# Fitting a minibinder to a Haloferacales ArsR regulator

A phenylalanine on a helix near the target's C terminus sat at the heart of this site, with nonpolar side chains beside it and a charged rim farther out. The target was an ArsR family transcriptional regulator from Haloferacales, and the binder was a helical protein of 85 residues.

Target sequence: MTGKQESMSTGDRDTDEELVSLLDDRYAREILVETREEPRSADALSEACDASASTIYRRIERLRKHDLLEGQQRLDPDGHHYEVYAARLRKVTIELTPDGFTVTVDCEEDEETAADRFTSLYEELSGT

Starting binder: SLRRRLERVLERLVEVLEQIKEQMRREEEEGEPKTLDVREARRILKKAYTDHVRFERKGRRSDRDYRRLISLLERYIRQFRRLLQ

Structure prediction before any mutation:
């Protein structure tokens, strides 16, 4: 175990390996790029990445597990919920130290956007 | 950029909707005269939200798509403002 990862608790090394493996995945990278500036639904990502829905959902699941992508509920006009996704990831640093490789992830939490507030207001003010 | 223009228009839409929300609260809770046409406000809100959702769910968004939504939202903002007069 590297010294820094030992101080953070069990599972840190396995997490680093999975993070690197995930970032090596082409679709995971494309999803992060497509969601960097604007939230996207799974349908929009399937179209943008030219990939099946199942391919997109599998990568979304892995990205969310590692907190690299966040989901937000939306309500369509028919009353059905769907999710949109936004990249949290901003930077990954892989460093060779005397204790081995360390992986550091910098994420940015989005402040509530106007679009998020609009959805909330629609839910609050709609009579149905 | 068009993305930033849309963000600003959405901010303005949120501002006017907050005013609609507050006016509804005042009329219901504080006994102010009922001047706000709530049925019409909800009708406009559904149209605005439908247009926004349709845009949000597009995989590819052209400059024309952005300009169209900006234009629609600006019209809805004016309609909401008229309801508050």

The phenylalanine was F118. In the starting model, the binder's first two helices closed around it and the neighboring target residues L121, Y122 and L125. The second helix ran on past the target's P77 and Y82, ending in a loop near its R40 and E47. All structures here were computed, and each change's effect was inferred from the predicted interface rather than measured.

## Step 1: E11I

Against the starting design, E11I likely tied on binding. Glutamate and isoleucine both only grazed target A114 from the first helix, leaving the greasier side chain little to bury. Binder R57 picked up a salt bridge to target D76, with no evident benefit. The change was not kept.

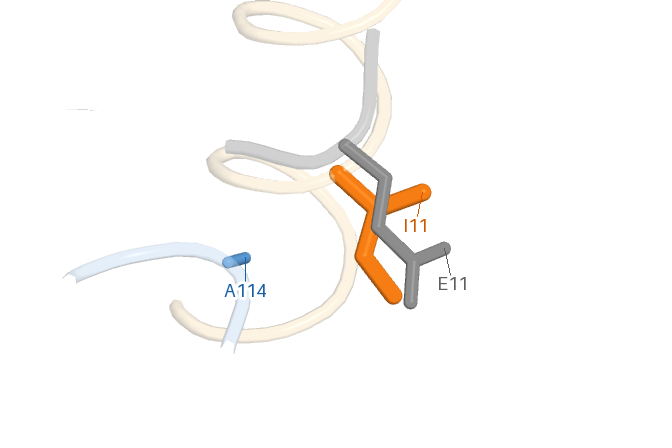
E11I beside target A114, with the old side chain in gray, the new one in orange and the target in blue. The close-ups each come from a single predicted structure, whose polar contacts are dashed; the discussion ignores those that don't recur across predictions.

## Step 2: L17I

The L17I variant was predicted to bind on par with the starting design. Isoleucine covered target F118 and L121 as leucine had, suggesting that this nonpolar patch accepted either shape. Along the same helix, binder L10 reached target A114 and A115, while binder V14 left A114. Leucine stayed.

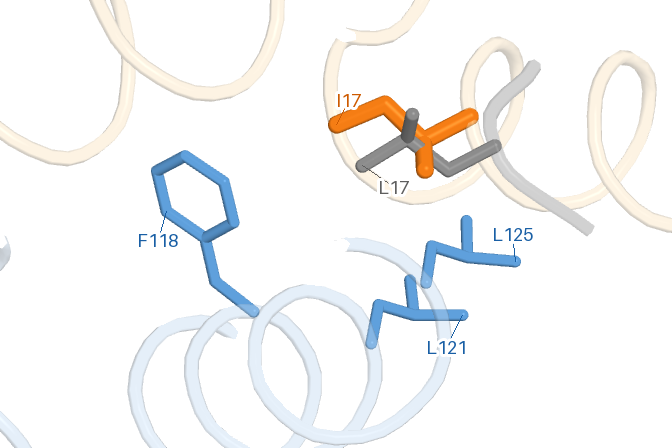
L17I with target F118, L121 and L125.

## Step 3: R3Y

For predicted binding, R3Y was beneficial, and it became the best design so far. At the start of the first helix, arginine had lain against target E37 and E38, pairing with the charge of E38. Tyrosine gave up that salt bridge but still rested on both residues, so a broad ring may have suited this loop better than a flexible cation. The binder's second helix also gained contacts, with V53 and R57 meeting target D76 and E56 meeting target V84, so the benefit need not have been local.

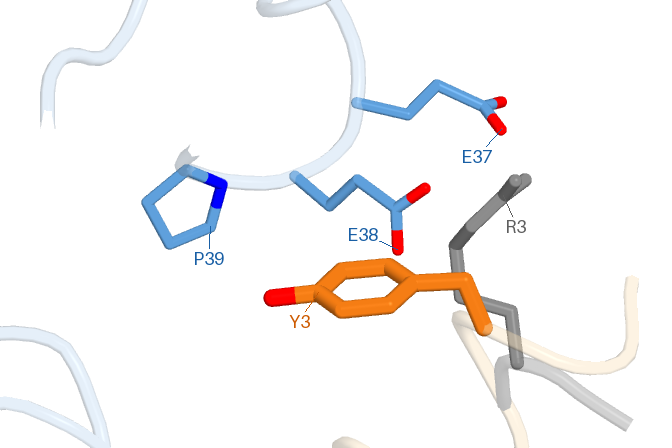
R3Y with target E37, E38 and P39.

## Step 4: V38E

With V38E, modelled binding stayed where it was. Neither side chain at this second-helix position made lasting contact with the target, so the new charge had no partner there. Binder M24 slipped off target L125 at no apparent cost. Valine was retained.

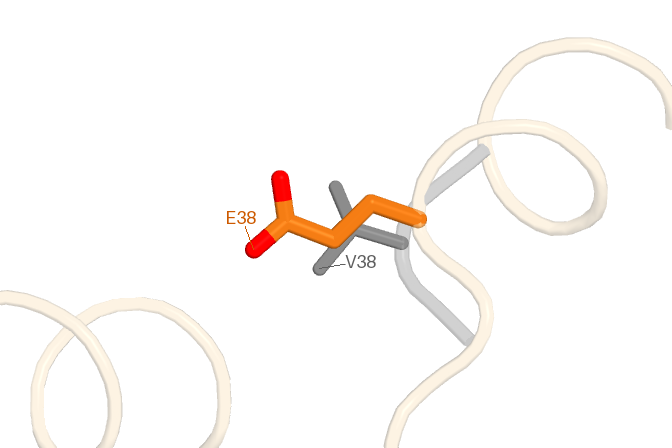
V38E, with no target residue near enough to draw.

## Step 5: R42I

Set against the best design so far, R42I was computed to be an equivalent binder. From the second helix, arginine had hydrogen-bonded to the backbone of target L125 and leaned on S126. Isoleucine could not donate that bond and only brushed L125, so the bond apparently counted for little. The change was dropped.

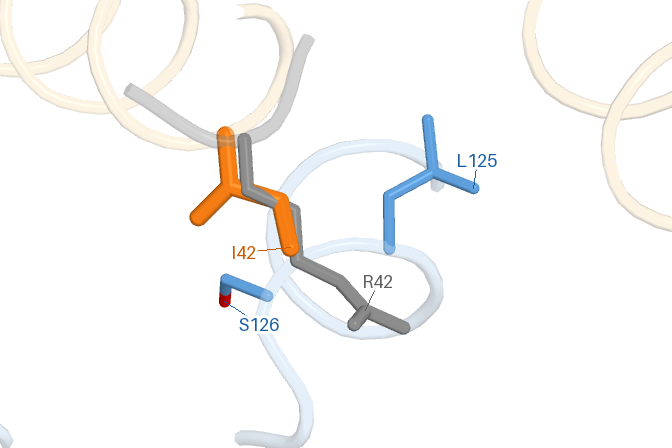
R42I with target L125 and S126.

## Step 6: E18D

E18D likely tied with the best design so far. The first-helix glutamate had formed a salt bridge with target R117 and lain against L121. Aspartate, one methylene shorter, hardly reached either, which suggested that this exposed ion pair was dispensable. Glutamate remained.

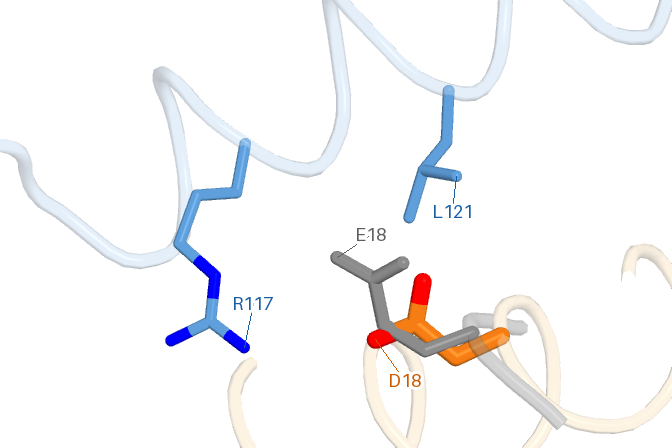
E18D with target R117 and L121.

## Step 7: K46R

The K46R variant was expected to match the best design so far in binding. Lysine had skimmed target P77 and Y122 from the second helix, whereas arginine settled on P77 and hydrogen-bonded to its backbone. Such a bond may do little more than replace one to water. It was not carried forward.

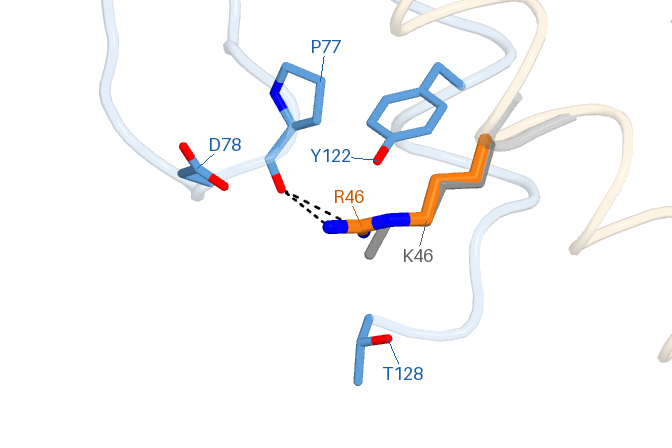
K46R with target P77, D78, Y122 and T128.

## Step 8: R57M

As far as predicted binding went, R57M was neutral. Near the end of the second helix, arginine had bridged to target D43 and D76 while lying on Y82. Methionine lost the bridges, kept Y82 and touched S41, and binder R60 found the backbone of target A48. A flexible, uncharged chain seemed sufficient, though arginine stayed.

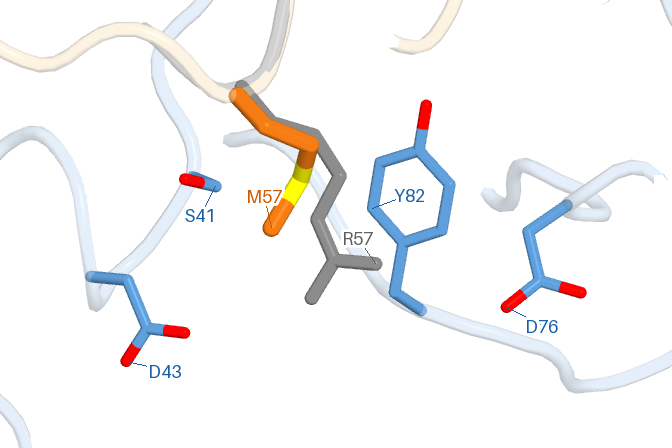
R57M with target S41, D43, D76 and Y82.

## Step 9: R42Q

When R42Q was tried, predicted binding held level. Glutamine's amide preserved the hydrogen bond to the backbone of target L125, along with the contact with S126. The positive charge therefore looked unnecessary, but removing it earned the change no place in the design.

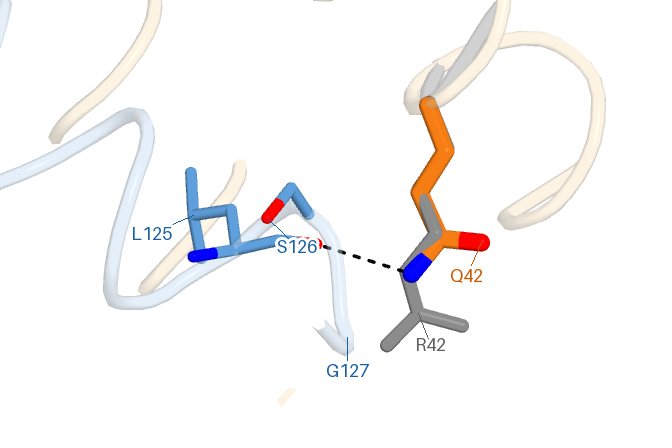
R42Q with target L125, S126 and G127.

## Step 10: R42T

R42T, compared with the best design so far, was an equivalent binder in the model. The short threonine lost arginine's hold on target L125 and S126, keeping only a glancing touch on L125. With isoleucine and glutamine also tying, this position appeared permissive, and it was left as arginine.

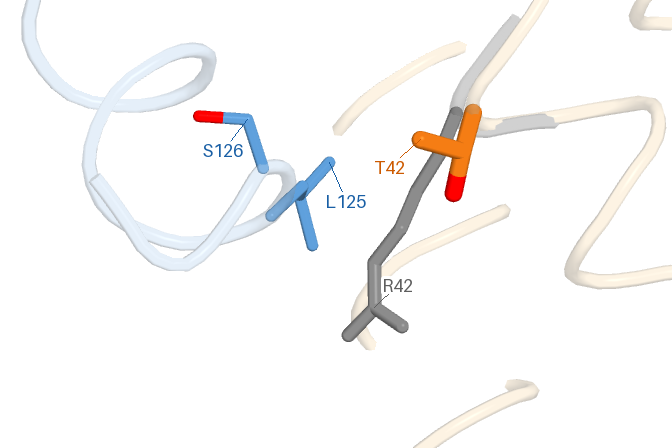
R42T with target L125 and S126.

## Step 11: E7I

Against the best design so far, E7I likely lost on binding, and it was discarded. The first-helix glutamate had been at the fringe of target M1 and A114, and isoleucine grazed A114 alone. Binder V14 lost its contact with A114, but that had also happened in the ties of steps 2 and 6. The contacts did not explain this result.

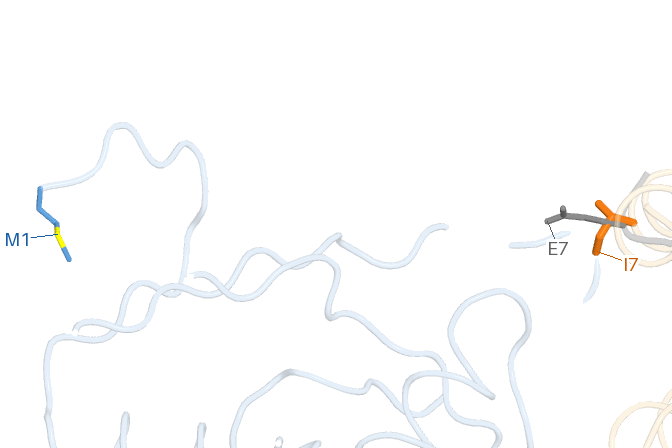
E7I with target M1.

## Step 12: R60A

The R60A variant was predicted to bind about as well as the best design so far. From the loop after the second helix, arginine had hydrogen-bonded to the backbone of target E47 and paired with D50. Alanine did neither and scarcely met E47, so these polar links seemed to add little. The change was set aside.

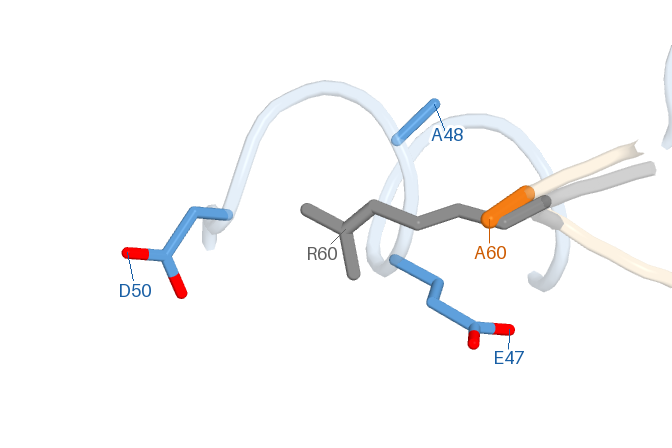
R60A with target E47, A48 and D50.

## Step 13: G59V

G59V was beneficial for computed binding and joined R3Y in the best design so far. This loop glycine had made backbone hydrogen bonds to target R40 and E47. Valine instead laid its side chain against E47, and binder E56 settled onto target Y82.

Binder R57 lost its bridge to target D43, and binder R60 let go of target E47 and D50, links that steps 8 and 12 had suggested were expendable. Added packing, or a less flexible loop, plausibly outweighed those losses.

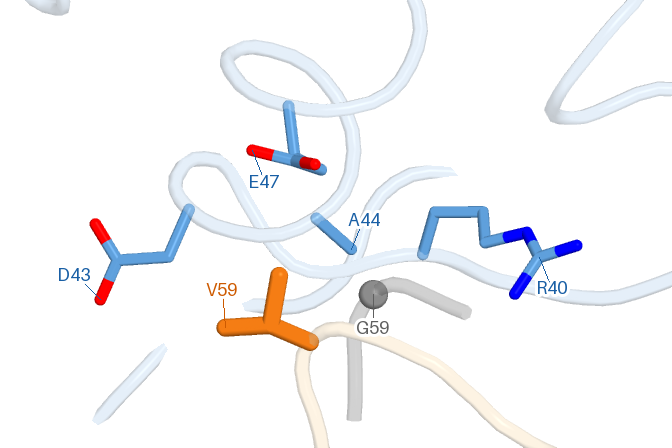
G59V with target R40, D43, A44 and E47.

## Step 14: L17I

When L17I was retried alongside R3Y+G59V, predicted binding again stayed put. Isoleucine took over leucine's contacts with target F118 and L121, and binder K21 drew closer to target E124. Either aliphatic shape still seemed to serve, and leucine was kept.

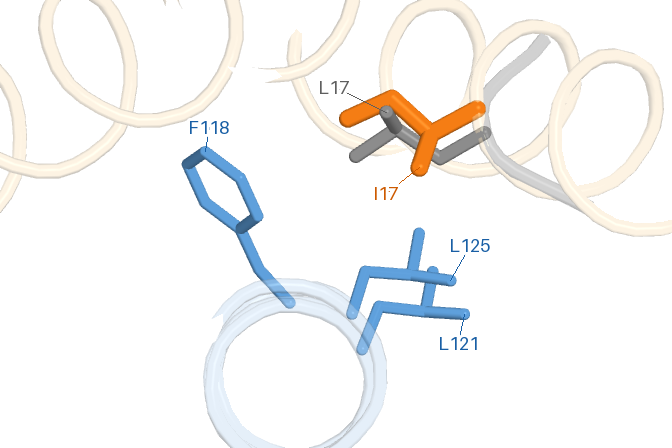
L17I in the R3Y+G59V design, with target F118, L121 and L125.

## Step 15: R57Y

Set against the best design so far, R57Y was a weaker binder by prediction and was rejected. Tyrosine surrendered the salt bridge to target D76, stayed on Y82, touched S41 and hydrogen-bonded to D43. Binder R42 regained target S126, but binder V53 came off target P77 and Y82, and binder E56 lost its hydrogen bond to Y82.

Methionine had been tolerated here, albeit before G59V, so the missing charge alone was an unlikely cause. More probably the rigid ring disturbed how its neighbors sat.

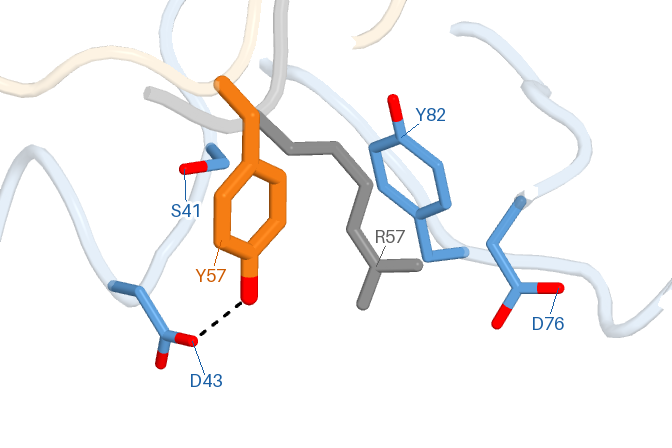
R57Y with target S41, D43, D76 and Y82.

## Step 16: E11F

E11F likely tied on binding with the best design so far. Even phenylalanine did no more than graze target A114, as glutamate and isoleucine had, so the position seemed too peripheral to reward a hydrophobe. The backbone of binder V59 gained a hydrogen bond to target R40, but the change was not adopted.

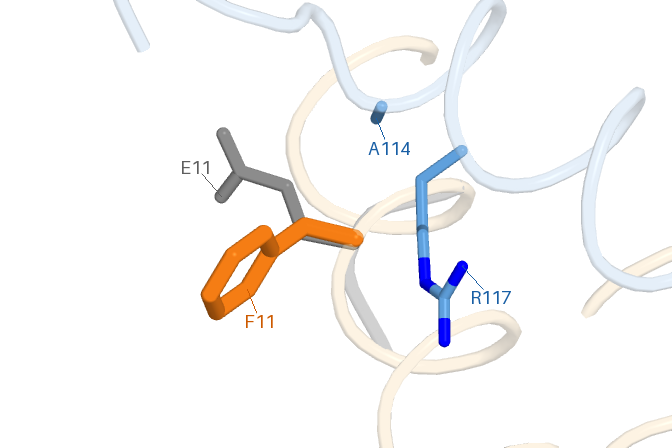
E11F with target A114 and R117.

## Step 17: Y49Q

The Y49Q variant was modelled as level with the best design so far. From the middle of the second helix, tyrosine had contacted target L75, P77, F118, T119 and Y122, hydrogen-bonding to T119 and the L75 backbone. Glutamine kept that backbone bond and the packing on F118 and Y122, while binder L10 drifted off F118. What survived may have been the part that mattered. Tyrosine stayed.

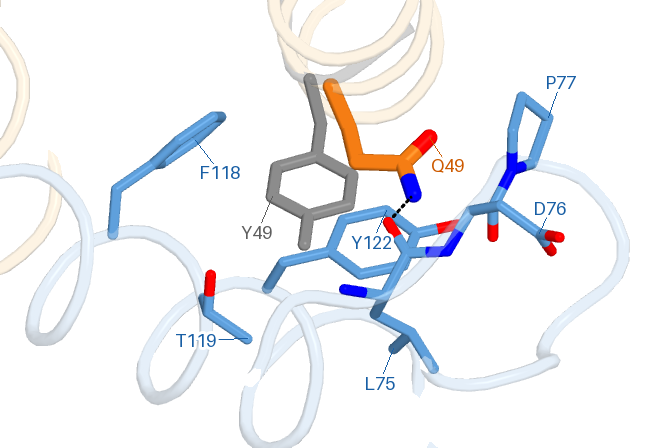
Y49Q with target L75, D76, P77, F118, T119 and Y122.

## Step 18: H52F

In terms of predicted binding, H52F was beneficial, and it was kept. Histidine, also on the second helix, had rested on target F118. Phenylalanine covered both F118 and A115, although binder Y49 eased off the side of target L75. A wholly nonpolar ring probably suited this patch better because it buried no nitrogen in need of a hydrogen-bond partner.

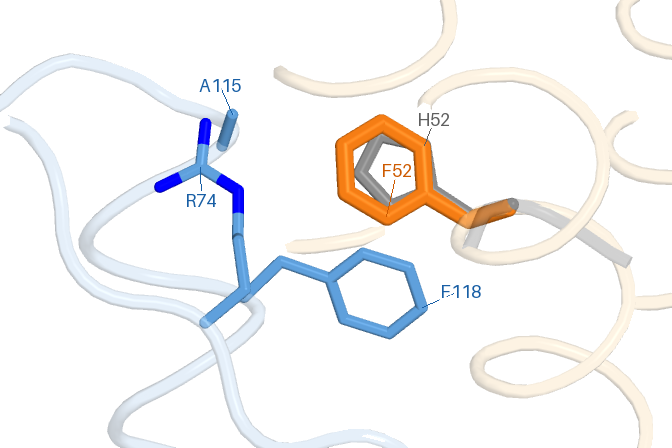
H52F with target R74, A115 and F118.

## What the target asked of a binder

The best design overall carried R3Y+H52F+G59V. Its modelled interface was confident, and it was predicted to bind far better than the start.

Final binder: SLYRRLERVLERLVEVLEQIKEQMRREEEEGEPKTLDVREARRILKKAYTDFVRFERKVRRSDRDYRRLISLLERYIRQFRRLLQ

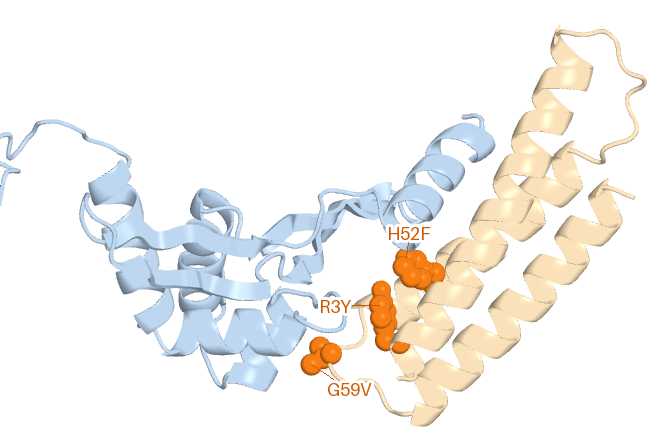
The final complex, with the target in pale blue, the binder in pale orange and the side chains that differ from the start as orange spheres.

The predictions favored a nonpolar enclosure around target F118, built from binder L10, L13, V14, L17, Y49 and F52 and extended toward target L125 by binder M24 and L45. Several of these were never varied, so their importance rested on contacts alone. Binder position 52 preferred phenylalanine to histidine, 17 took leucine or isoleucine, and 49 accepted tyrosine or glutamine, both able to bond to the target's L75 backbone.

At the rim, the predictions favored uncharged packing at particular spots: tyrosine at binder position 3 against target E38, and valine at 59 against target E47. Binder V53, E56 and R57 held the surface around target Y82, where position 57 seemed to want a flexible chain. Polar contacts from binder positions 18, 42, 46 and 60 made little predicted difference, nor did hydrophobes at 11. The changes to avoid were tyrosine at binder position 57 and isoleucine at 7.